Substitutions in a minibinder against human NEURL4

The target is human Neuralized-like protein 4 (NEURL4).

Target sequence: TLEFLENHGKNILLSNGNRTATRVASYNQGIVVINQPLVPQLLVQVRIDFLNRQWTSSLVLGVITCAPERLNFPASACALKRAAWLLRGRGVFHNGLKICEKFGPNLDTCPEGTILGLRLDSSGGLHLHVNGVDQGVAVPDVPQPCHALVDLYGQCEQVTIVNP

Starting minibinder: SKEEDLFKDAEEFAKLALELLEKGDYFYAADYYLLAAEDALEAGNPELAFEYARKAIELAKKSGDEEWLEEAEELLEKIKEEL

Here is the predicted structure of the unmutated complex.
């Protein structure tokens, strides 16, 4: 079953059989990684459970292609300078730098209850799903193996892995 | 070269910080200025690193995040040793 890895950001508390991640302090140090790599036909979904509107930016969603057990967790996903593809706001980022100005909806405006999904297609393209609706290919050819990552940044204080 | 790549990365991080600052996201802007400062220092440009670190500290103060303020101040002291 899908769970968040025990290796996570310093401000994360795992619960609900390691399927729920809560950021319990500050606005950062909230990186979590899904315990199984993405494969075609696997849809990884998380529900936004709690938001705090004190902050302007919200969660980051994406993938890493390095071994997640060896990841030294930076304070935020934007500092992952290697082997990371990230969706933040409306942009797509590779290794901390923007590679696409506008893809899909603005993650900073997703309300509580939004279900965000990631999957690979048969060509290695990374798809974003929002409330069950495929938003298309965010990244056309992600190296495999890769793991789904969520950074509980800013507004986002809790997410839960949900079944499709 | 390695230094040229680091300098280019520092400039890109500073550009992202400015975009975020214009949107009022002081937290992310400070994070990106810290990344810019680190890369500028590694690139052998401690004067630029100092400038970026000062901006990060200023923005961290506006955000109210004491944890990152301490981290930014530690980097600034390291940079001063190289000026």
């Amino acid at each position: 079953t899908l769970e968040f890895l025990e290796n996570h950001g310093k401000n994360i508390l795992l619960s609900n059989g390691n399927r729920t991640a809560t950021r319990v302090a500050s606005y950062n140090q909230g990186i979590v990684v899904i315990n199984q790599p993405l494969v075609p036909q696997l849809l990884v979904q998380v529900r936004i459970d709690f938001l705090n509107r004190q902050w302007t930016s919200s969660l980051v969603l994406g993938v890493i292609t390095c071994a997640p057990e060896r990841l030294n967790f930076p304070a935020s996903a934007c500092a992952l300078k290697r082997a990371a593809w990230l969706l933040r706001g409306r942009g797509v980022f590779h290794n901390g730098l923007k590679i696409c100005e506008k893809f899909g909806p603005n993650l900073d405006t997703c309300p509580e209850g939004t279900i965000l999904g990631l999957r690979l297609d048969s060509s290695g393209g990374l798809h974003l799903h929002v409330n069950g609706v495929d938003q298309g290919v965010a990244v056309p050819d992600v190296p495999q193996p890769c793991h789904a990552l969520v950074d509980l940044y800013g507004q986002c204080e809790q997410v839960t892995i949900v079944n499709p | 070269s390695k230094e040229e790549d680091l300098f280019k990365d520092a400039e890109e991080f500073a550009k992202l910080a400015l975009e975020l600052l214009e949107k009022g996201d002081y937290f992310y802007a400070a994070d990106y200025y810290l990344l810019a400062a680190e890369d500028a220092l590694e690139a052998g440009n401690p004067e630029l690193a100092f400038e970026y670190a000062r901006k990060a500290i200023e923005l961290a103060k506006k955000s109210g995040d004491e944890e990152w303020l301490e981290e930014a101040e530690e980097l600034l002291e390291k940079i001063k040793e190289e000026l």

All structures and binding outcomes described here are computed predictions, and none is an experimental measurement.

The first variant changes the starting binder from F to L at position 13 and from D to Y at position 31, and it comes out behind in the prediction. The sites lie in helices 1 and 2, respectively. Neither design is placed reliably on the target, so contacts cannot explain the difference. The start remains the current lead.

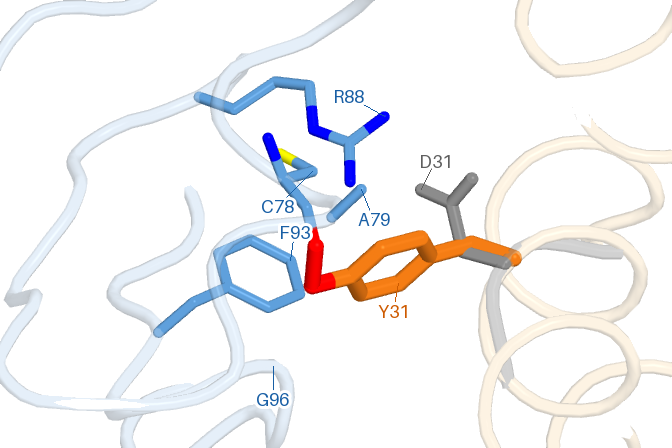
D to Y at position 31 is shown with target C78, R88 and F93, with the old side chain gray, the new one orange and target residues blue. The close-ups each come from a single predicted structure, whose polar contacts are dashed; the text follows the consensus of the predictions, so the two can differ.

Changing F to L at position 27 and D to E at position 31, both in helix 2, is predicted to stabilize the complex greatly. The binder now has a well-defined placement: its L27 rests against target Y27 and W55, and its E31 hydrogen-bonds to target S76 and Y153. Leucine may fit the aromatic pair better, and glutamate may reach hydroxyl groups that aspartate cannot, but neither effect is isolated. This variant becomes the current lead.

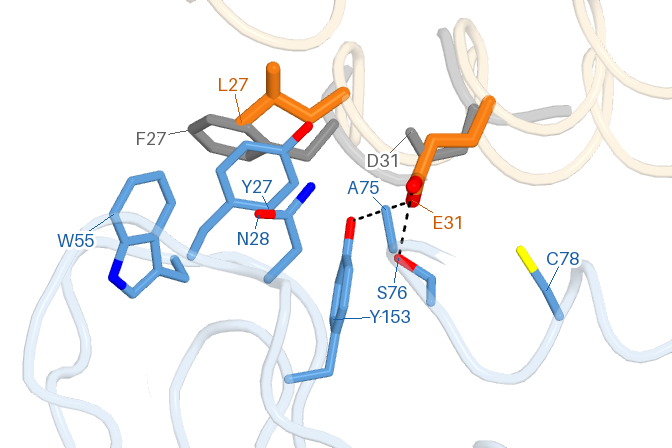
F to L at position 27 and D to E at position 31 are shown with target Y27, W55, S76 and Y153.

A variant with D to S at position 25 and L to F at position 27 is a far poorer predicted binder. In the current lead, loop residue D25 lies against target T56 and hydrogen-bonds to the backbone and side chain of target S57. The variant has no dependable placement. Loss of these bonds, the returning bulk of phenylalanine, or both could be responsible, and neither substitution is kept.

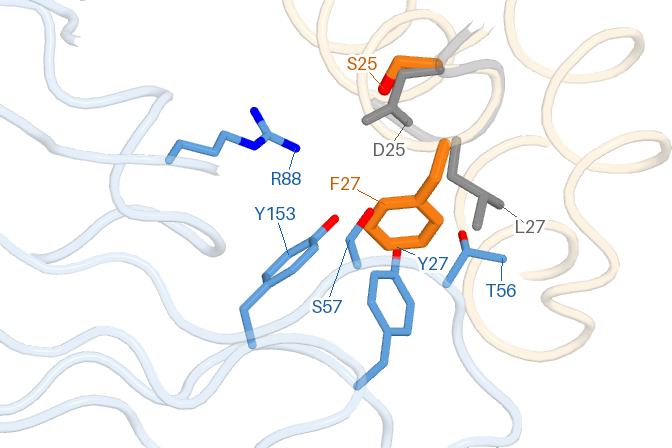
D to S at position 25 and L to F at position 27 appear with target Y27, T56 and S57.

Substituting W to V at position 68, in helix 4, leaves predicted binding about the same. Both side chains only graze target Y27. Binder E31 gains contact with that tyrosine while binder E38 loses a salt bridge to target K81, changes that may offset each other. The current lead stands.

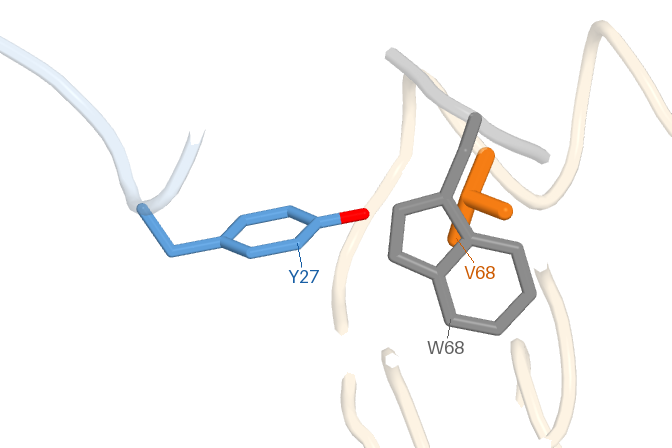
W to V at position 68 is shown beside target Y27.

F to V at position 13 is predicted to diminish binding. Binder F13 lies against target K81, G96 and L97, whereas valine only skims the latter two. New contacts form elsewhere, but binder D25 loses its bond to the target S57 backbone, and binder Y28 loses contact with target C78. A large side chain here probably helps seat the whole binder, and F13 stays.

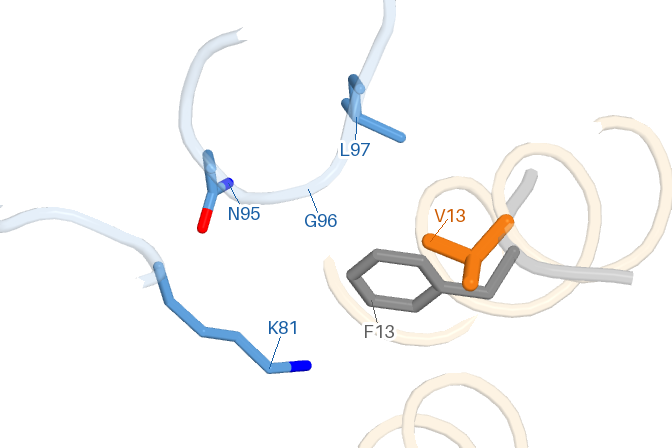
F to V at position 13 appears with target K81, G96 and L97.

W to I at position 68 is predicted to be harmless but brings no clear gain. Isoleucine, like tryptophan, has only marginal contact with target Y27. As with valine, binder E31 meets that tyrosine and the bridge from binder E38 to target K81 disappears. The current lead is unchanged.

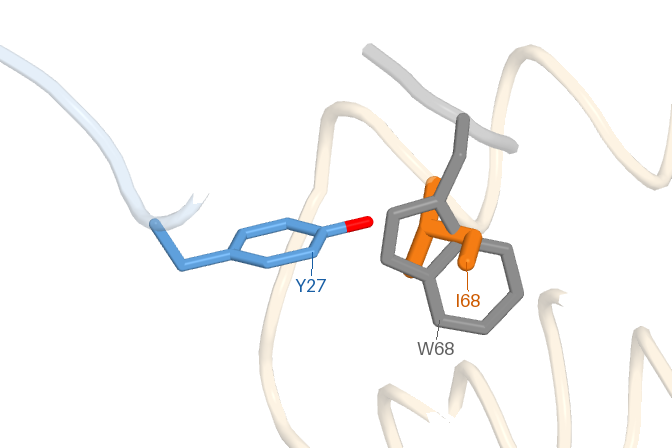
W to I at position 68 is shown beside target Y27.

With W to L at position 68, the variant comes out ahead in the prediction and becomes the current lead. Leucine also just brushes target Y27, so its direct contact does not explain the gain. This time binder E31 meets that tyrosine without the loss of the E38 salt bridge. Leucine generally suits helices better than tryptophan or the beta-branched valine and isoleucine, which may contribute.

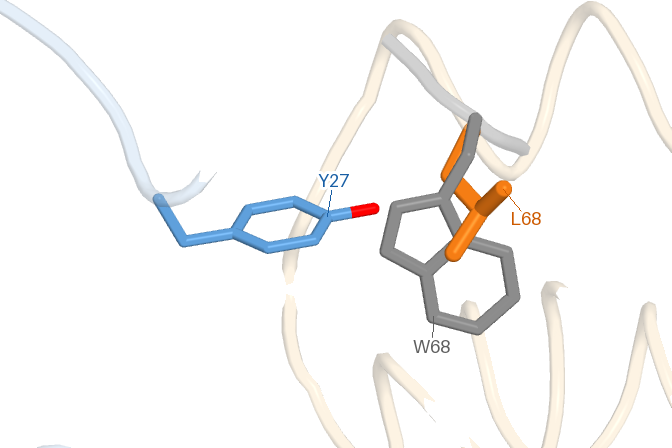
W to L at position 68 is shown beside target Y27.

E to N at position 19, in helix 1, is predicted to destabilize the complex severely. Binder E19 forms a salt bridge with target K98, despite lying near the similarly charged target E101. With the shorter, neutral asparagine, the binder's placement becomes uncertain. The attraction appears to outweigh the nearby repulsion, and E19 is retained.

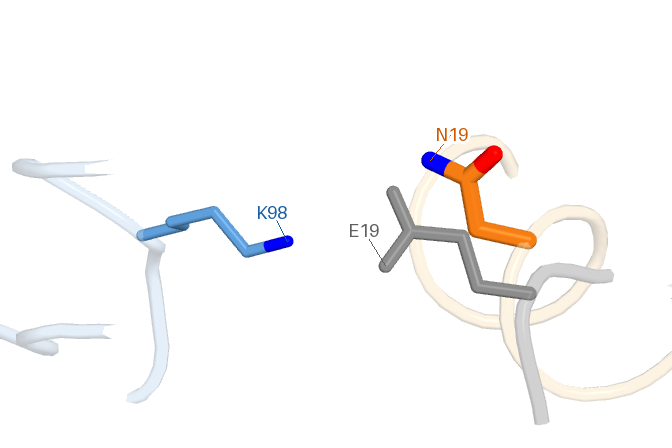
E to N at position 19 appears with target K98.

D to M at position 9, also in helix 1, is predicted to be slightly harmful and is not kept. Binder D9 sits against target L97, while methionine makes only glancing contact with target K81 and L97. Although binder Y28 gains a backbone hydrogen bond to target Y153 and binder E67 a salt bridge to target K10, the hydrophobic side chain itself seems to find little to hold.

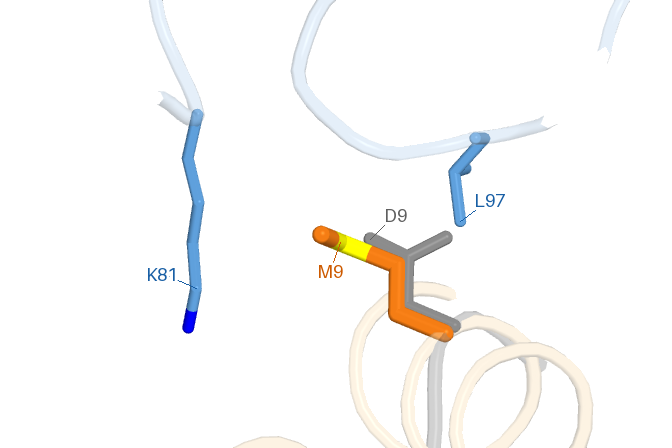
D to M at position 9 is shown with target K81 and L97.

D to E at position 9 is predicted to boost binding. Glutamate preserves the contact with target L97 and adds a salt bridge to target K81. It plausibly supplies both the reach that aspartate lacks and the charge that methionine lacks. The substitution joins the current lead.

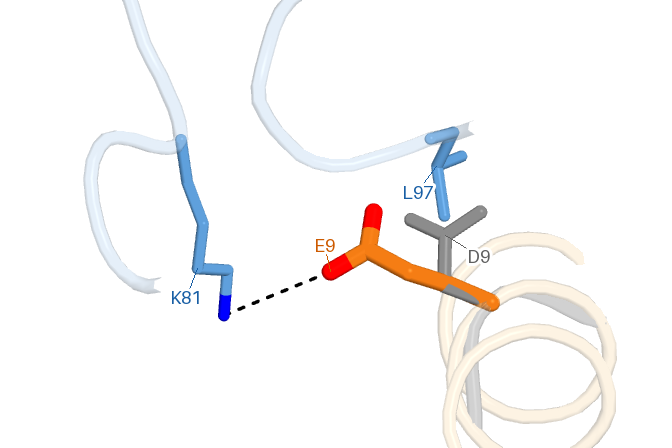
D to E at position 9 is shown with target K81 and L97.

The variant with L to F at position 16, in helix 1, comes out far behind in the prediction. Leucine contacts target F93, and phenylalanine extends to target R88 and K98 as well. Other contacts appear too, but binder E9 loses its bridge to target K81, binder D25 its bond to the target S57 backbone, and binder E31 its contact with target Y27. The larger ring may wedge the binder out of its preferred position, and L16 stays.

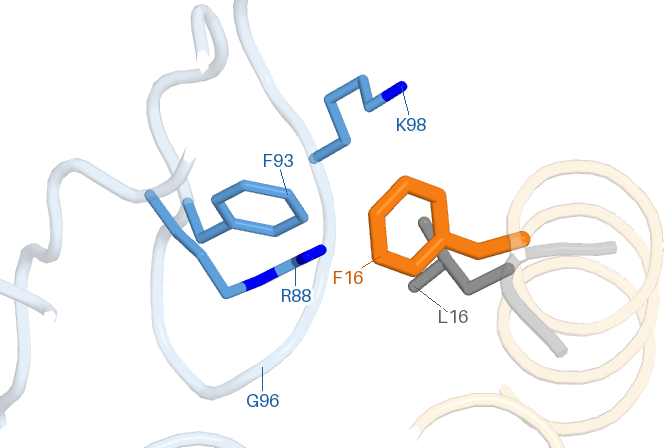
L to F at position 16 appears with target R88, F93 and K98.

Combining L to W at position 20 with D to Q at position 25 gives a much poorer predicted binder. In the current lead, L20 in helix 1 lightly contacts target S57 and R88, close to where binder D25 attaches. The variant cannot be placed reliably and is set aside. Tryptophan may crowd this region, or glutamine may fail to reproduce the aspartate's hydrogen bonds.

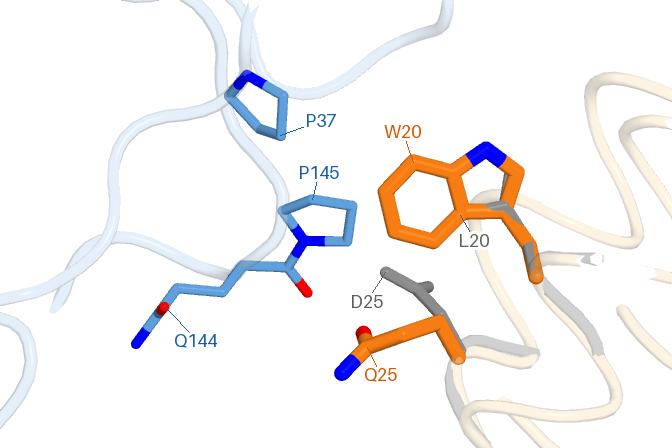
L to W at position 20 and D to Q at position 25 are shown with target P37, Q144 and P145.

Together, K to N at position 23 and L to I at position 35 are predicted to diminish binding. In helix 1, K23 grazes target T56 and D108, and asparagine reaches only the threonine. In helix 2, either residue at position 35 meets target C78 and A79. Binder E9 also loses its bridge to target K81. The missing charge or the altered branching could shift the interface, and neither substitution is carried forward.

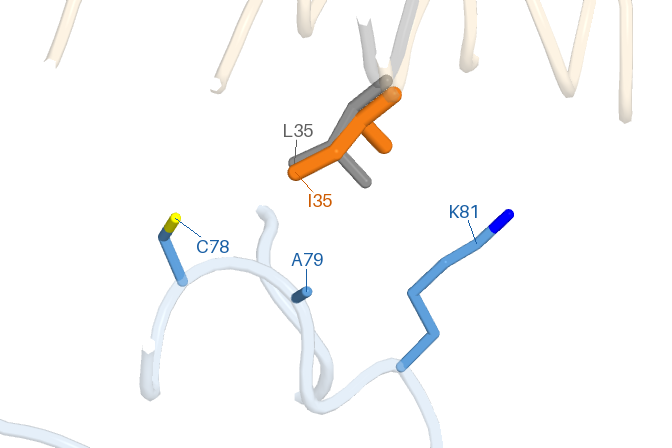
L to I at position 35 appears with target C78, A79 and K81.

D to N at position 25 with Y to F at position 28 is predicted to be very harmful. In the current lead, Y28 in helix 2 nestles among target S57, C78, R88 and Y153, while D25 bonds to target S57. The substitutions largely preserve shape but remove a charge and a hydroxyl group, and no reliable binding arrangement remains. At least one of these polar features probably matters, though the pair does not reveal which. The current lead is retained.

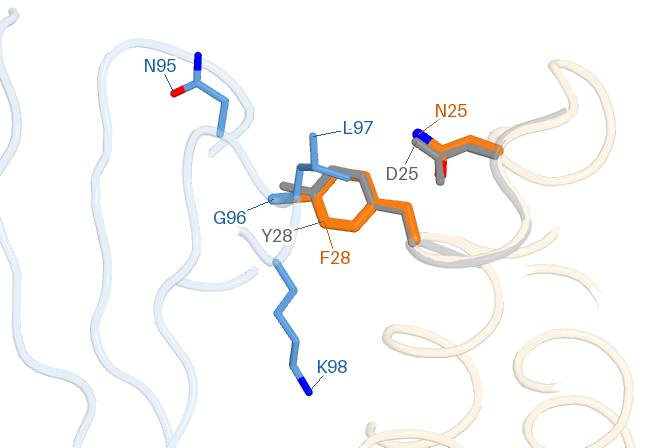
D to N at position 25 and Y to F at position 28 are shown with target N95, G96, L97 and K98.

The best design overall carries D to E at position 9, F to L at position 27, D to E at position 31 and W to L at position 68. It is a far better predicted binder than the start, and its interface is modelled with confidence.

Final minibinder: SKEEDLFKEAEEFAKLALELLEKGDYLYAAEYYLLAAEDALEAGNPELAFEYARKAIELAKKSGDEELLEEAEELLEKIKEEL

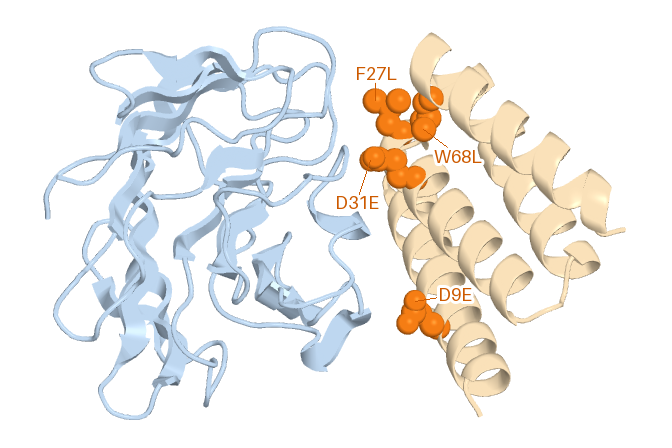
The final complex is shown with the target pale blue, the binder pale orange and the side chains that differ from the start as orange spheres.

Against this target, the predictions favor closely fitted hydrophobic side chains bordered by acidic ones, mainly on binder helices 1 and 2. Helix 1 does best with glutamates at positions 9 and 19 to pair with target K81 and K98, phenylalanine at 13 to cover target G96 and L97, and leucine at 16 against target F93. The following loop appears to prefer aspartate at 25 for hydrogen bonds to target S57, although that residue is never changed alone.

In helix 2, the favored pair is leucine at 27, against target Y27 and W55, and glutamate at 31, bonding to target N28, S76 and Y153. The modelled interface also uses binder Y28 and Y32 against target C78 and R88, binder L35 against target C78 and A79, binder D39 opposite target K81, and binder loop residue D65 against target Y27, though none is tested individually. Leucine is preferred at the peripheral position 68. The predictions argue against shrinking position 13, enlarging position 16 or neutralizing position 19, and, less certainly, against replacing D25 or placing bulky aromatics at positions 20 and 27.